# A nanobody against a Photorhabdus luminescens protein

The target was a protein from Photorhabdus luminescens subsp. laumondii TTO1, catalogued under complete genome segment 6/17.

Target sequence: MKRLILILTAMLFTANAVAGTRSDDCADINGWNVQQVIQKAEQKGIIKSDNVDISKSASILLNEFPLKHNGRIITLNDGVEGEKLSTEVIKVSLFDKSRNSTVNIIAVTLVSNIECSLTDPSVIVIP

Starting nanobody, numbered sequentially along the chain: QLQLVESGGGLVQAGGSLRLSCTASGSTGSMGWFRQGPGKEREFVAYITRLLGSTYYADSVKGRFTISRDNAKNTLYLQMNSLKSEDTAVYYCAAGGFRKSPYMVWGKGTRVTVSS

In silico complex, binder last:
Amino acid sequence: MKRLILILTAMLFTANAVAGTRSDDCADINGWNVQQVIQKAEQKGIIKSDNVDISKSASILLNEFPLKHNGRIITLNDGVEGEKLSTEVIKVSLFDKSRNSTVNIIAVTLVSNIECSLTDPSVIVIP
Amino acid sequence: QLQLVESGGGLVQAGGSLRLSCTASGSTGSMGWFRQGPGKEREFVAYITRLLGSTYYADSVKGRFTISRDNAKNTLYLQMNSLKSEDTAVYYCAAGGFRKSPYMVWGKGTRVTVSS
Repeated sequence: MKRLILILTAMLFTANAVAGTRSDDCADINGWNVQQVIQKAEQKGIIKSDNVDISKSASILLNEFPLKHNGRIITLNDGVEGEKLSTEVIKVSLFDKSRNSTVNIIAVTLVSNIECSLTDPSVIVIP
Repeated sequence: QLQLVESGGGLVQAGGSLRLSCTASGSTGSMGWFRQGPGKEREFVAYITRLLGSTYYADSVKGRFTISRDNAKNTLYLQMNSLKSEDTAVYYCAAGGFRKSPYMVWGKGTRVTVSS
């Protein structure tokens, strides 16, 4: 029970800890990636950035896919050895003050173990 | 604490060019330019990634503006060509995107006025 609960709790707390340990996560609601998601949503006419209430908004990592070749994670060496590449899928829930409702967005971006925004995020609005 | 200082703003005639600079007090992740025109919301202009150097532009500036960075000088540039009155704004430098420091950091801005 303790080890099984700890494993399940760790996996659940890792998901919740990712949301709660926002300073170390590319999904941080106050971070660069979410700001770019907001800008893309505005460009698409989904929400005005001035109407976003960040304090009622949330961002959570749904999945991360290491980029691998022959079982090894692909790395980039731009003066930092072993900078490992992955794709992140992030759910961004933006509270719209003007509508008193939430817009849910899936964002996909390329990241490394050091840098959050290697590419412009791709965004899809979901119900 | 990371600090960003913009320079190079000023008065320029429509059709003219201007180069903005932003010097960071230390290493940064992605960097970009935003702008806020009179009575308008702050809007995205362009950004450039640290690792890949990939560039992204708002549709309104594509083909006219060029973003670049010199990592050895911790400096970001915006070359603005074929300026229009609609480009009149305070231009803000922004940085972020490290995992250990994912927050957006903003400069104080530099004013660009495009006269007709």

All structures and all effects on binding were computed rather than measured.

## The surface facing target Trp32

The model predicted impaired binding for G32F. Binder Gly32 had only grazed target Trp32, and with phenylalanine in its place the nanobody could not be positioned reliably. There was probably too little room for a ring where glycine had carried no side chain. The starting nanobody remained the parent sequence, the best design so far and the basis for the next variant.

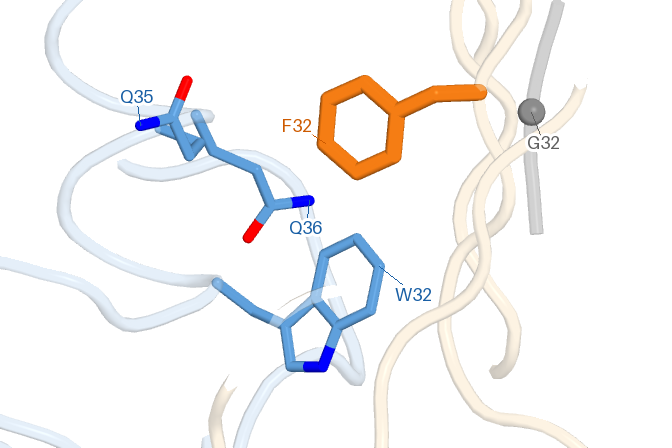
G32F beside target Trp32, Gln35 and Gln36, with the old side chain gray, the new one orange and target residues blue. Each close-up shows one of several predicted models, with close polar atoms joined by dashes; some don't hold up in repeat predictions, and the text doesn't count them.

The M104Q variant was judged a poorer binder in the prediction. Binder Met104 had rested against target Trp32 and Gln35, whereas glutamine kept only Trp32. Binder Tyr56 also lost its hydrogen bond to the backbone of target Asp120, although a few contacts appeared elsewhere. A polar amide may have suited the indole surface less well than methionine did.

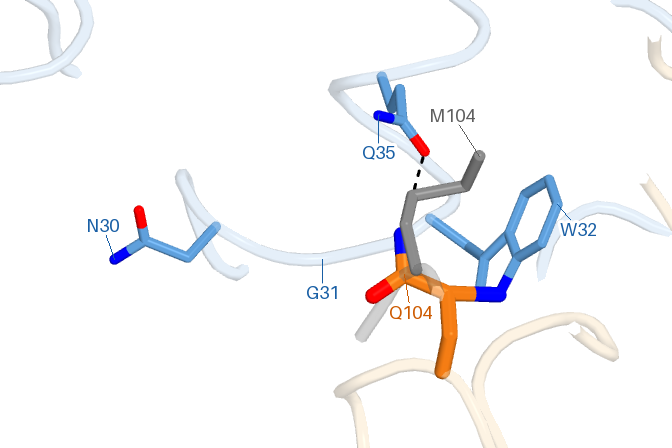
M104Q near target Asn30, Gly31, Trp32 and Gln35.

After S30W, G96W and R99S, the nanobody was expected to bind far more loosely, and no dependable pose emerged. Binder Ser30 and Gly96 had both lain beside target Trp32, where two added indoles could plausibly collide. Binder Arg99 had supplied salt bridges to target Glu64 and Glu88, which serine cannot form. Any of the three substitutions could have been responsible.

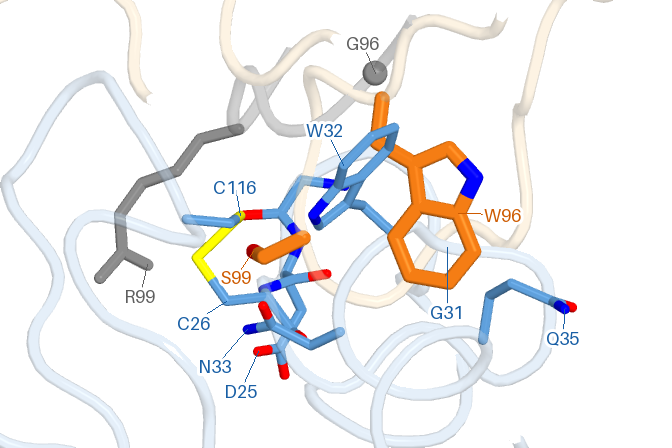
R99S and G96W laid onto the parent's pose, near target Asp24, Cys26, Trp32 and Cys116.

## Along the target loop from Ile114 to Asp120

For S54V with G97V, the computed result was weaker binding. Binder Gly97 had shared a backbone hydrogen bond with target Cys116; valine lost it and merely brushed target Glu115. Binder Val54 only just reached target Asp120, where serine had made no lasting contact. Neither valine seemed to bury enough surface to help, and binder Tyr56 again lost its bond to the target backbone.

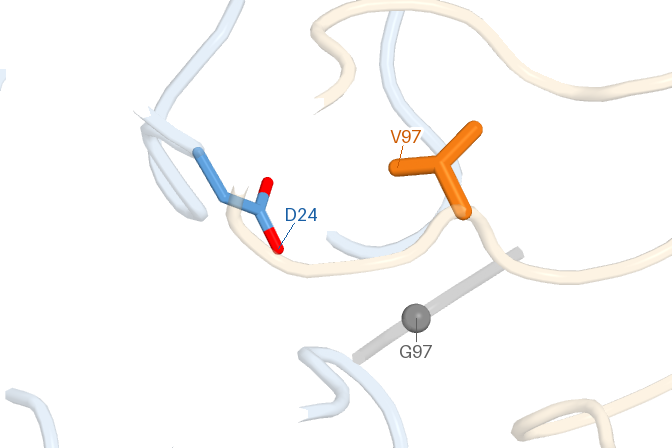
G97V near target Asp24, with the parent laid onto the variant's pose.

The variant carrying S30A and L51D was predicted to be a roughly equivalent binder and was not kept. Binder Ala30 stayed against target Trp32 but gave up serine's hydrogen bonds to target Glu115 and Ser117. Binder Leu51 had covered target Leu76, Asp78 and Leu118; aspartate retained only Leu76 and approached the like charges of target Glu83 and Glu115, with which binder Arg50 no longer paired. In return, the Asp51 backbone bonded to Glu115, and binder Leu52 reached Leu118. The contacts did not explain why so much loss cost so little.

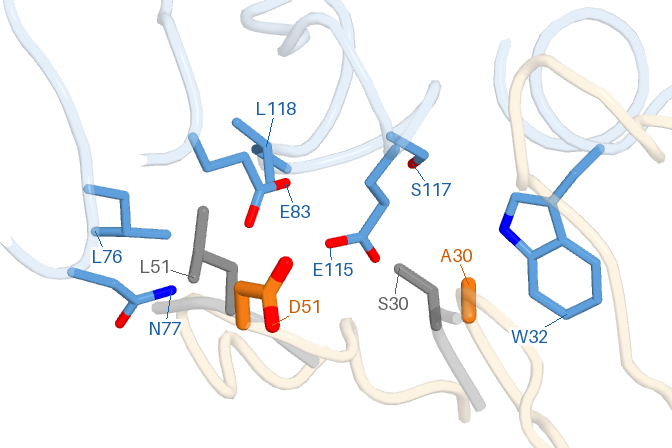
L51D and S30A among target Trp32, Leu76, Glu83, Glu115 and Leu118.

With G96Y, binding was expected to loosen. Binder Gly96 had hardly met target Trp32, while tyrosine lay against target Gly31, Trp32, Cys116 and Ser117. The nanobody shifted, exchanging the backbone hydrogen bond from its Gly97 to target Cys116 for one from its Leu51 to target Leu118. Filling this space was evidently not enough, perhaps because the ring offered the neighboring target backbone no hydrogen bond.

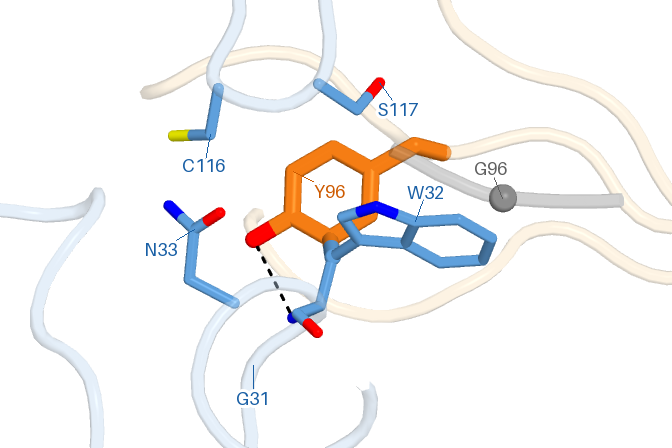
G96Y with target Gly31, Trp32, Cys116 and Ser117.

The model predicted improved binding for G29R with G96D. Binder Arg29 settled against target Glu115, which glycine had scarcely reached. Binder Asp96 contacted target Trp32, Glu115 and Cys116 and hydrogen-bonded to the backbone of Cys116 and Ser117. The pose shifted, with the same exchange of backbone bonds seen for tyrosine. A short carboxylate is a good acceptor for backbone amides, which may have outweighed repulsion from Glu115, although the two substitutions were not tested separately. Both entered the parent sequence.

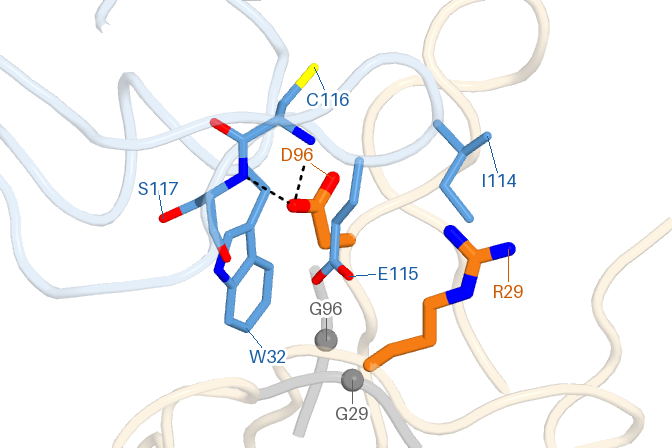
G96D and G29R beside target Trp32, Glu115, Cys116 and Ser117.

## Basic side chains opposite the target's acidic loops

The computed verdict on R50Y was an impaired binder. Binder Arg50 had formed salt bridges with target Asp78, Glu83 and Glu115 and leaned on target Leu118. Tyrosine offered only a hydrogen bond to Asp78. Binder Arg29 picked up a salt bridge to Glu83, but this apparently could not replace a positive charge set within the acidic cluster.

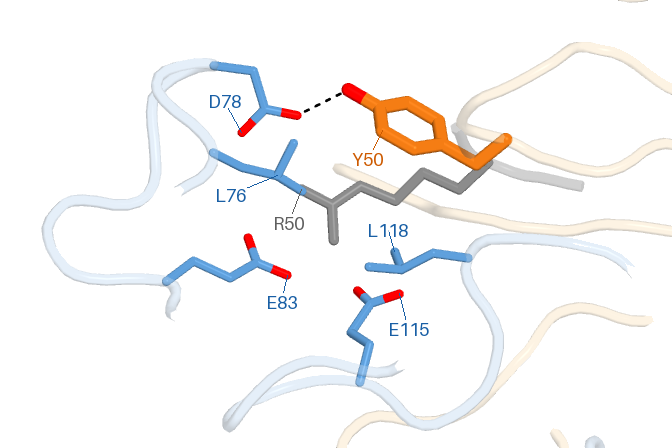
R50Y among target Asp78, Glu83, Glu115 and Leu118.

After R99L, the nanobody was expected to hold the target less tightly. Binder Arg99 had lain along target Cys26, Asn113 and Ile114, paired with target Glu64 and Glu88, and bonded to the backbone of target Ser112. Leucine kept only Ile114, and the pose moved. Its shorter, uncharged side chain presumably replaced part of arginine's nonpolar stem but none of its polar tip.

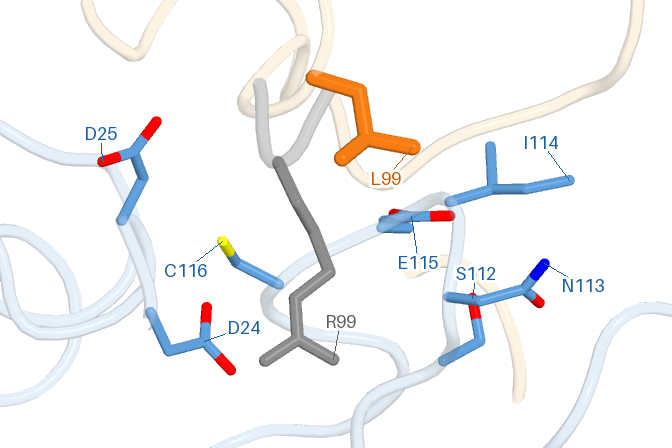
R99L near target Ser112, Asn113 and Ile114.

Modelling of A95V with K100N indicated reduced binding. Binder Ala95 had skimmed target Trp32, and valine made no consistent contact. Binder Lys100 had rested on target Asp24, whereas asparagine bonded through its backbone to target Asp25. Binder Ser30 also slipped off Trp32. Removing a positive charge beside the aspartates may have hurt, as may the extra bulk at position 95.

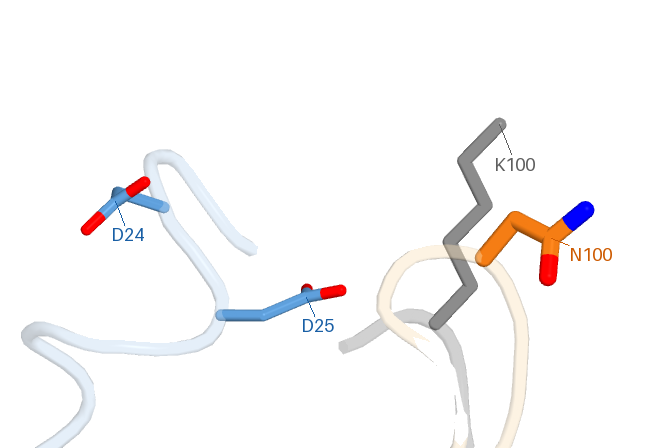
K100N beside target Asp24 and Asp25.

## Around target Trp32, Cys116 and Ser117

The variant combining A94Y, D96Q and M104I was predicted to be a far poorer binder. Binder Tyr94 made only glancing contact with target Trp32, against which alanine had fitted. Binder Gln96 kept Trp32 but lost aspartate's hydrogen bonds to target Cys116 and Ser117. Binder Ile104 lost methionine's hold on target Gly31 and Trp32, and the pose shifted. Disturbing several neighbors of the tryptophan at once probably accounted for the size of the loss.

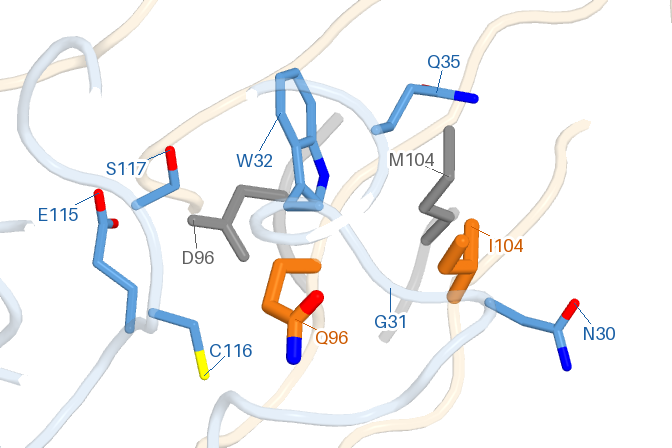
D96Q and M104I with target Gly31, Trp32, Cys116 and Ser117.

Following D96G, P102G and Y103D, looser binding was expected. Binder Gly96 could not reproduce aspartate's bonds to the target backbone. Binder Asp103 lost the contact that tyrosine had made with target Asp28, possibly through charge repulsion. Binder Gly102 lightly touched target Arg22 and Gly31, adding little where proline had lacked a regular partner.

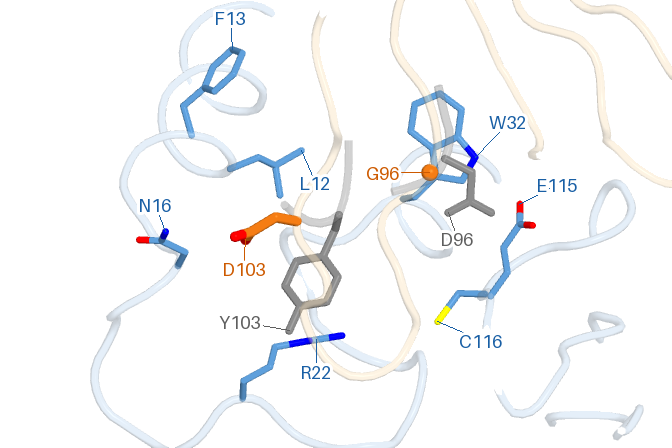
Y103D and D96G with target Arg22, Trp32, Glu115 and Cys116.

The calculation for S30A, T49K and F98Y pointed to impaired binding. Binder Lys49 kept threonine's contact with target Thr119 and added hydrogen bonds to target Gln36 and the Ser117 backbone, while binder Tyr98 met target Ile114 more fully than phenylalanine had. However, binder Ala30 lost serine's bond to Ser117, and binder Leu51 lost its backbone bond to target Leu118. The long lysine may have made its contacts at its neighbors' expense.

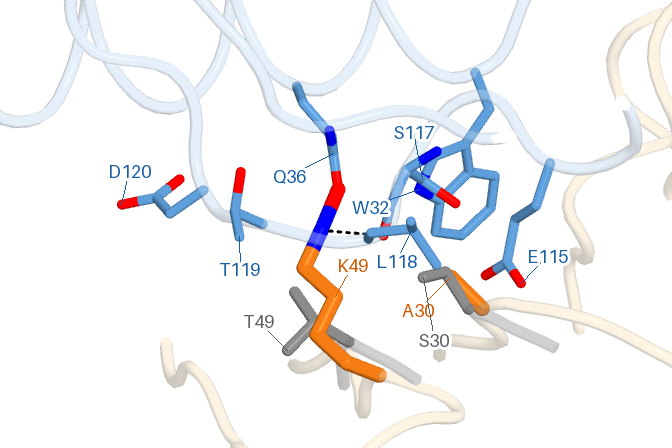
T49K and S30A near target Trp32, Gln36, Ser117, Thr119 and Asp120.

The R29G, D96G and Y103F variant was rated a weaker binder by the model. Restoring both glycines removed the packing of binder Arg29 on target Glu115 and the hydrogen bonds of binder Asp96, though binder Gly97 regained its bond to target Cys116. Binder Phe103, lacking tyrosine's hydroxyl, left target Asp28 and only skirted target Asn30 and Gly31. The result was consistent with a benefit from the Arg29 and Asp96 pair.

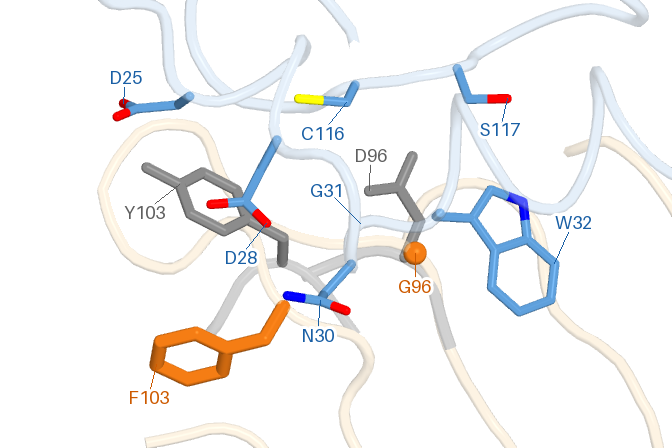
Y103F and D96G with target Asp28, Asn30, Trp32 and Cys116.

After T49S and D96M, predicted binding was again looser. Binder Met96 touched target Trp32 but did not replace aspartate's hydrogen bonds, and binder Ser49 lost threonine's contact with target Thr119. As the pose shifted, binder Ser30, Phe34 and Phe44 parted from target Trp32, Gln35 and Gln39, respectively. Methionine was probably a poor match for backbone amides, although T49S could also have contributed.

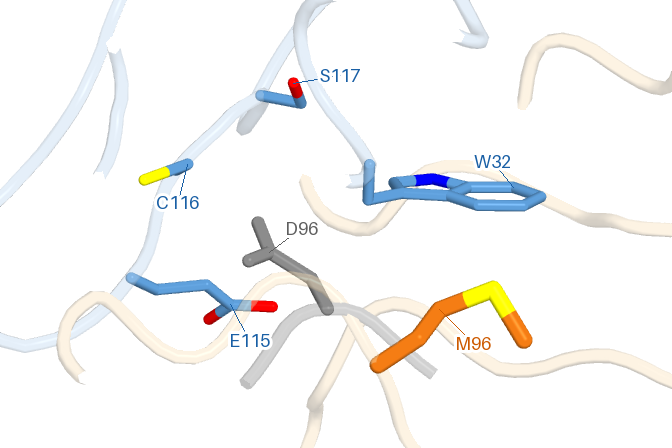
D96M beside target Trp32, Glu115, Cys116 and Ser117.

## Target Asp28 and the adjoining helix

The model predicted stronger binding for Y103K. Binder Tyr103 had simply rested against target Asp28, whereas lysine formed a salt bridge with it. Binder Pro102 also came against Asp28, and binder Met104 gained a backbone hydrogen bond with target Asn30. A flexible cation appeared well suited to a target loop bearing Asp24, Asp25 and Asp28. Lys103 joined the parent sequence.

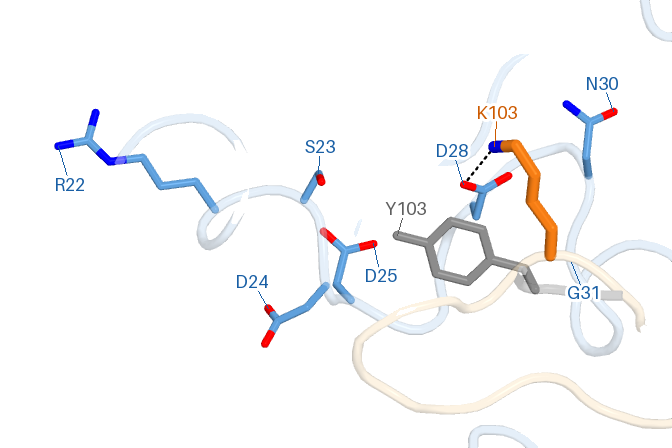
Y103K near target Asp24, Asp25, Asp28 and Asn30.

The variant with Y47T, G97D and M104F was computed to be an improved binder. Binder Thr47 kept tyrosine's contacts with target Trp32 and Gln36, gave up target Gln39 and Asp120, and formed a hydrogen bond to Gln36. Binder Phe104 stayed on target Gly31 and Trp32, without methionine's links to target Asn30 and Gln35. Binder Asp97, like glycine, made only faint contact. Elsewhere, binder Ser30 gained a hydrogen bond to target Glu115, and binder Phe44 reached Gln35. A smaller residue at 47 and a ring at 104 may have seated the target helix better, but no substitution could be credited alone. All three were kept.

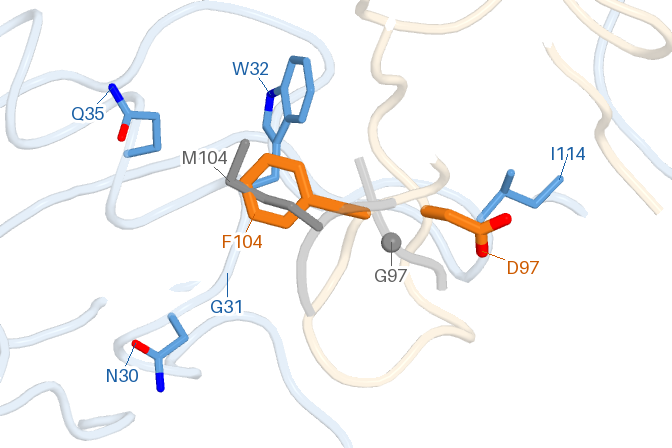
M104F and G97D with target Gly31, Trp32, Gln35 and Ile114.

## The interface as a whole

The best design carried G29R, Y47T, G96D, G97D, Y103K and M104F. It was predicted to bind far better than the starting nanobody, and its interface was modelled with confidence.

Final sequence: QLQLVESGGGLVQAGGSLRLSCTASGSTRSMGWFRQGPGKEREFVATITRLLGSTYYADSVKGRFTISRDNAKNTLYLQMNSLKSEDTAVYYCAADDFRKSPKFVWGKGTRVTVSS

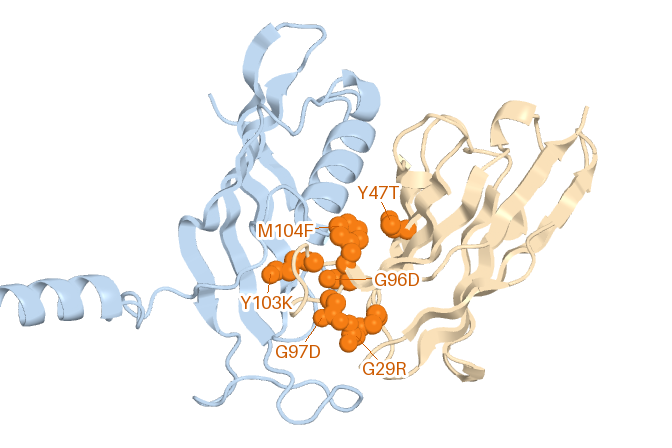
The final complex, with the target pale blue, the binder pale orange and side chains that differ from the start as orange spheres.

The predictions favored a binder that surrounded target Trp32 without crowding it, using small residues at 30, 32 and 94, threonine at 47, and methionine or phenylalanine at 104. They also favored hydrogen bonds to the target backbone from Cys116 to Leu118, supplied by binder Ser30, Asp96 and the backbone of Leu51. Every variant that removed Asp96 fared worse, though each carried other substitutions.

Opposite the target's acidic loops, positive charge was preferred. Binder Arg50 paired with target Glu83 and Glu115, and binder Lys103 with target Asp28 or, in the final complex, Asp24. Arginine also outperformed leucine at 99, although in the final complex it was binder Phe98 that lay along target Cys26, Asn113 and Ile114.

The changes to avoid, on the evidence of single substitutions, were phenylalanine at 32, tyrosine at 96, glutamine at 104, and the uncharged replacements of binder Arg50 and Arg99. Overall, the predictions favored matched charges and satisfied backbone groups over added bulk.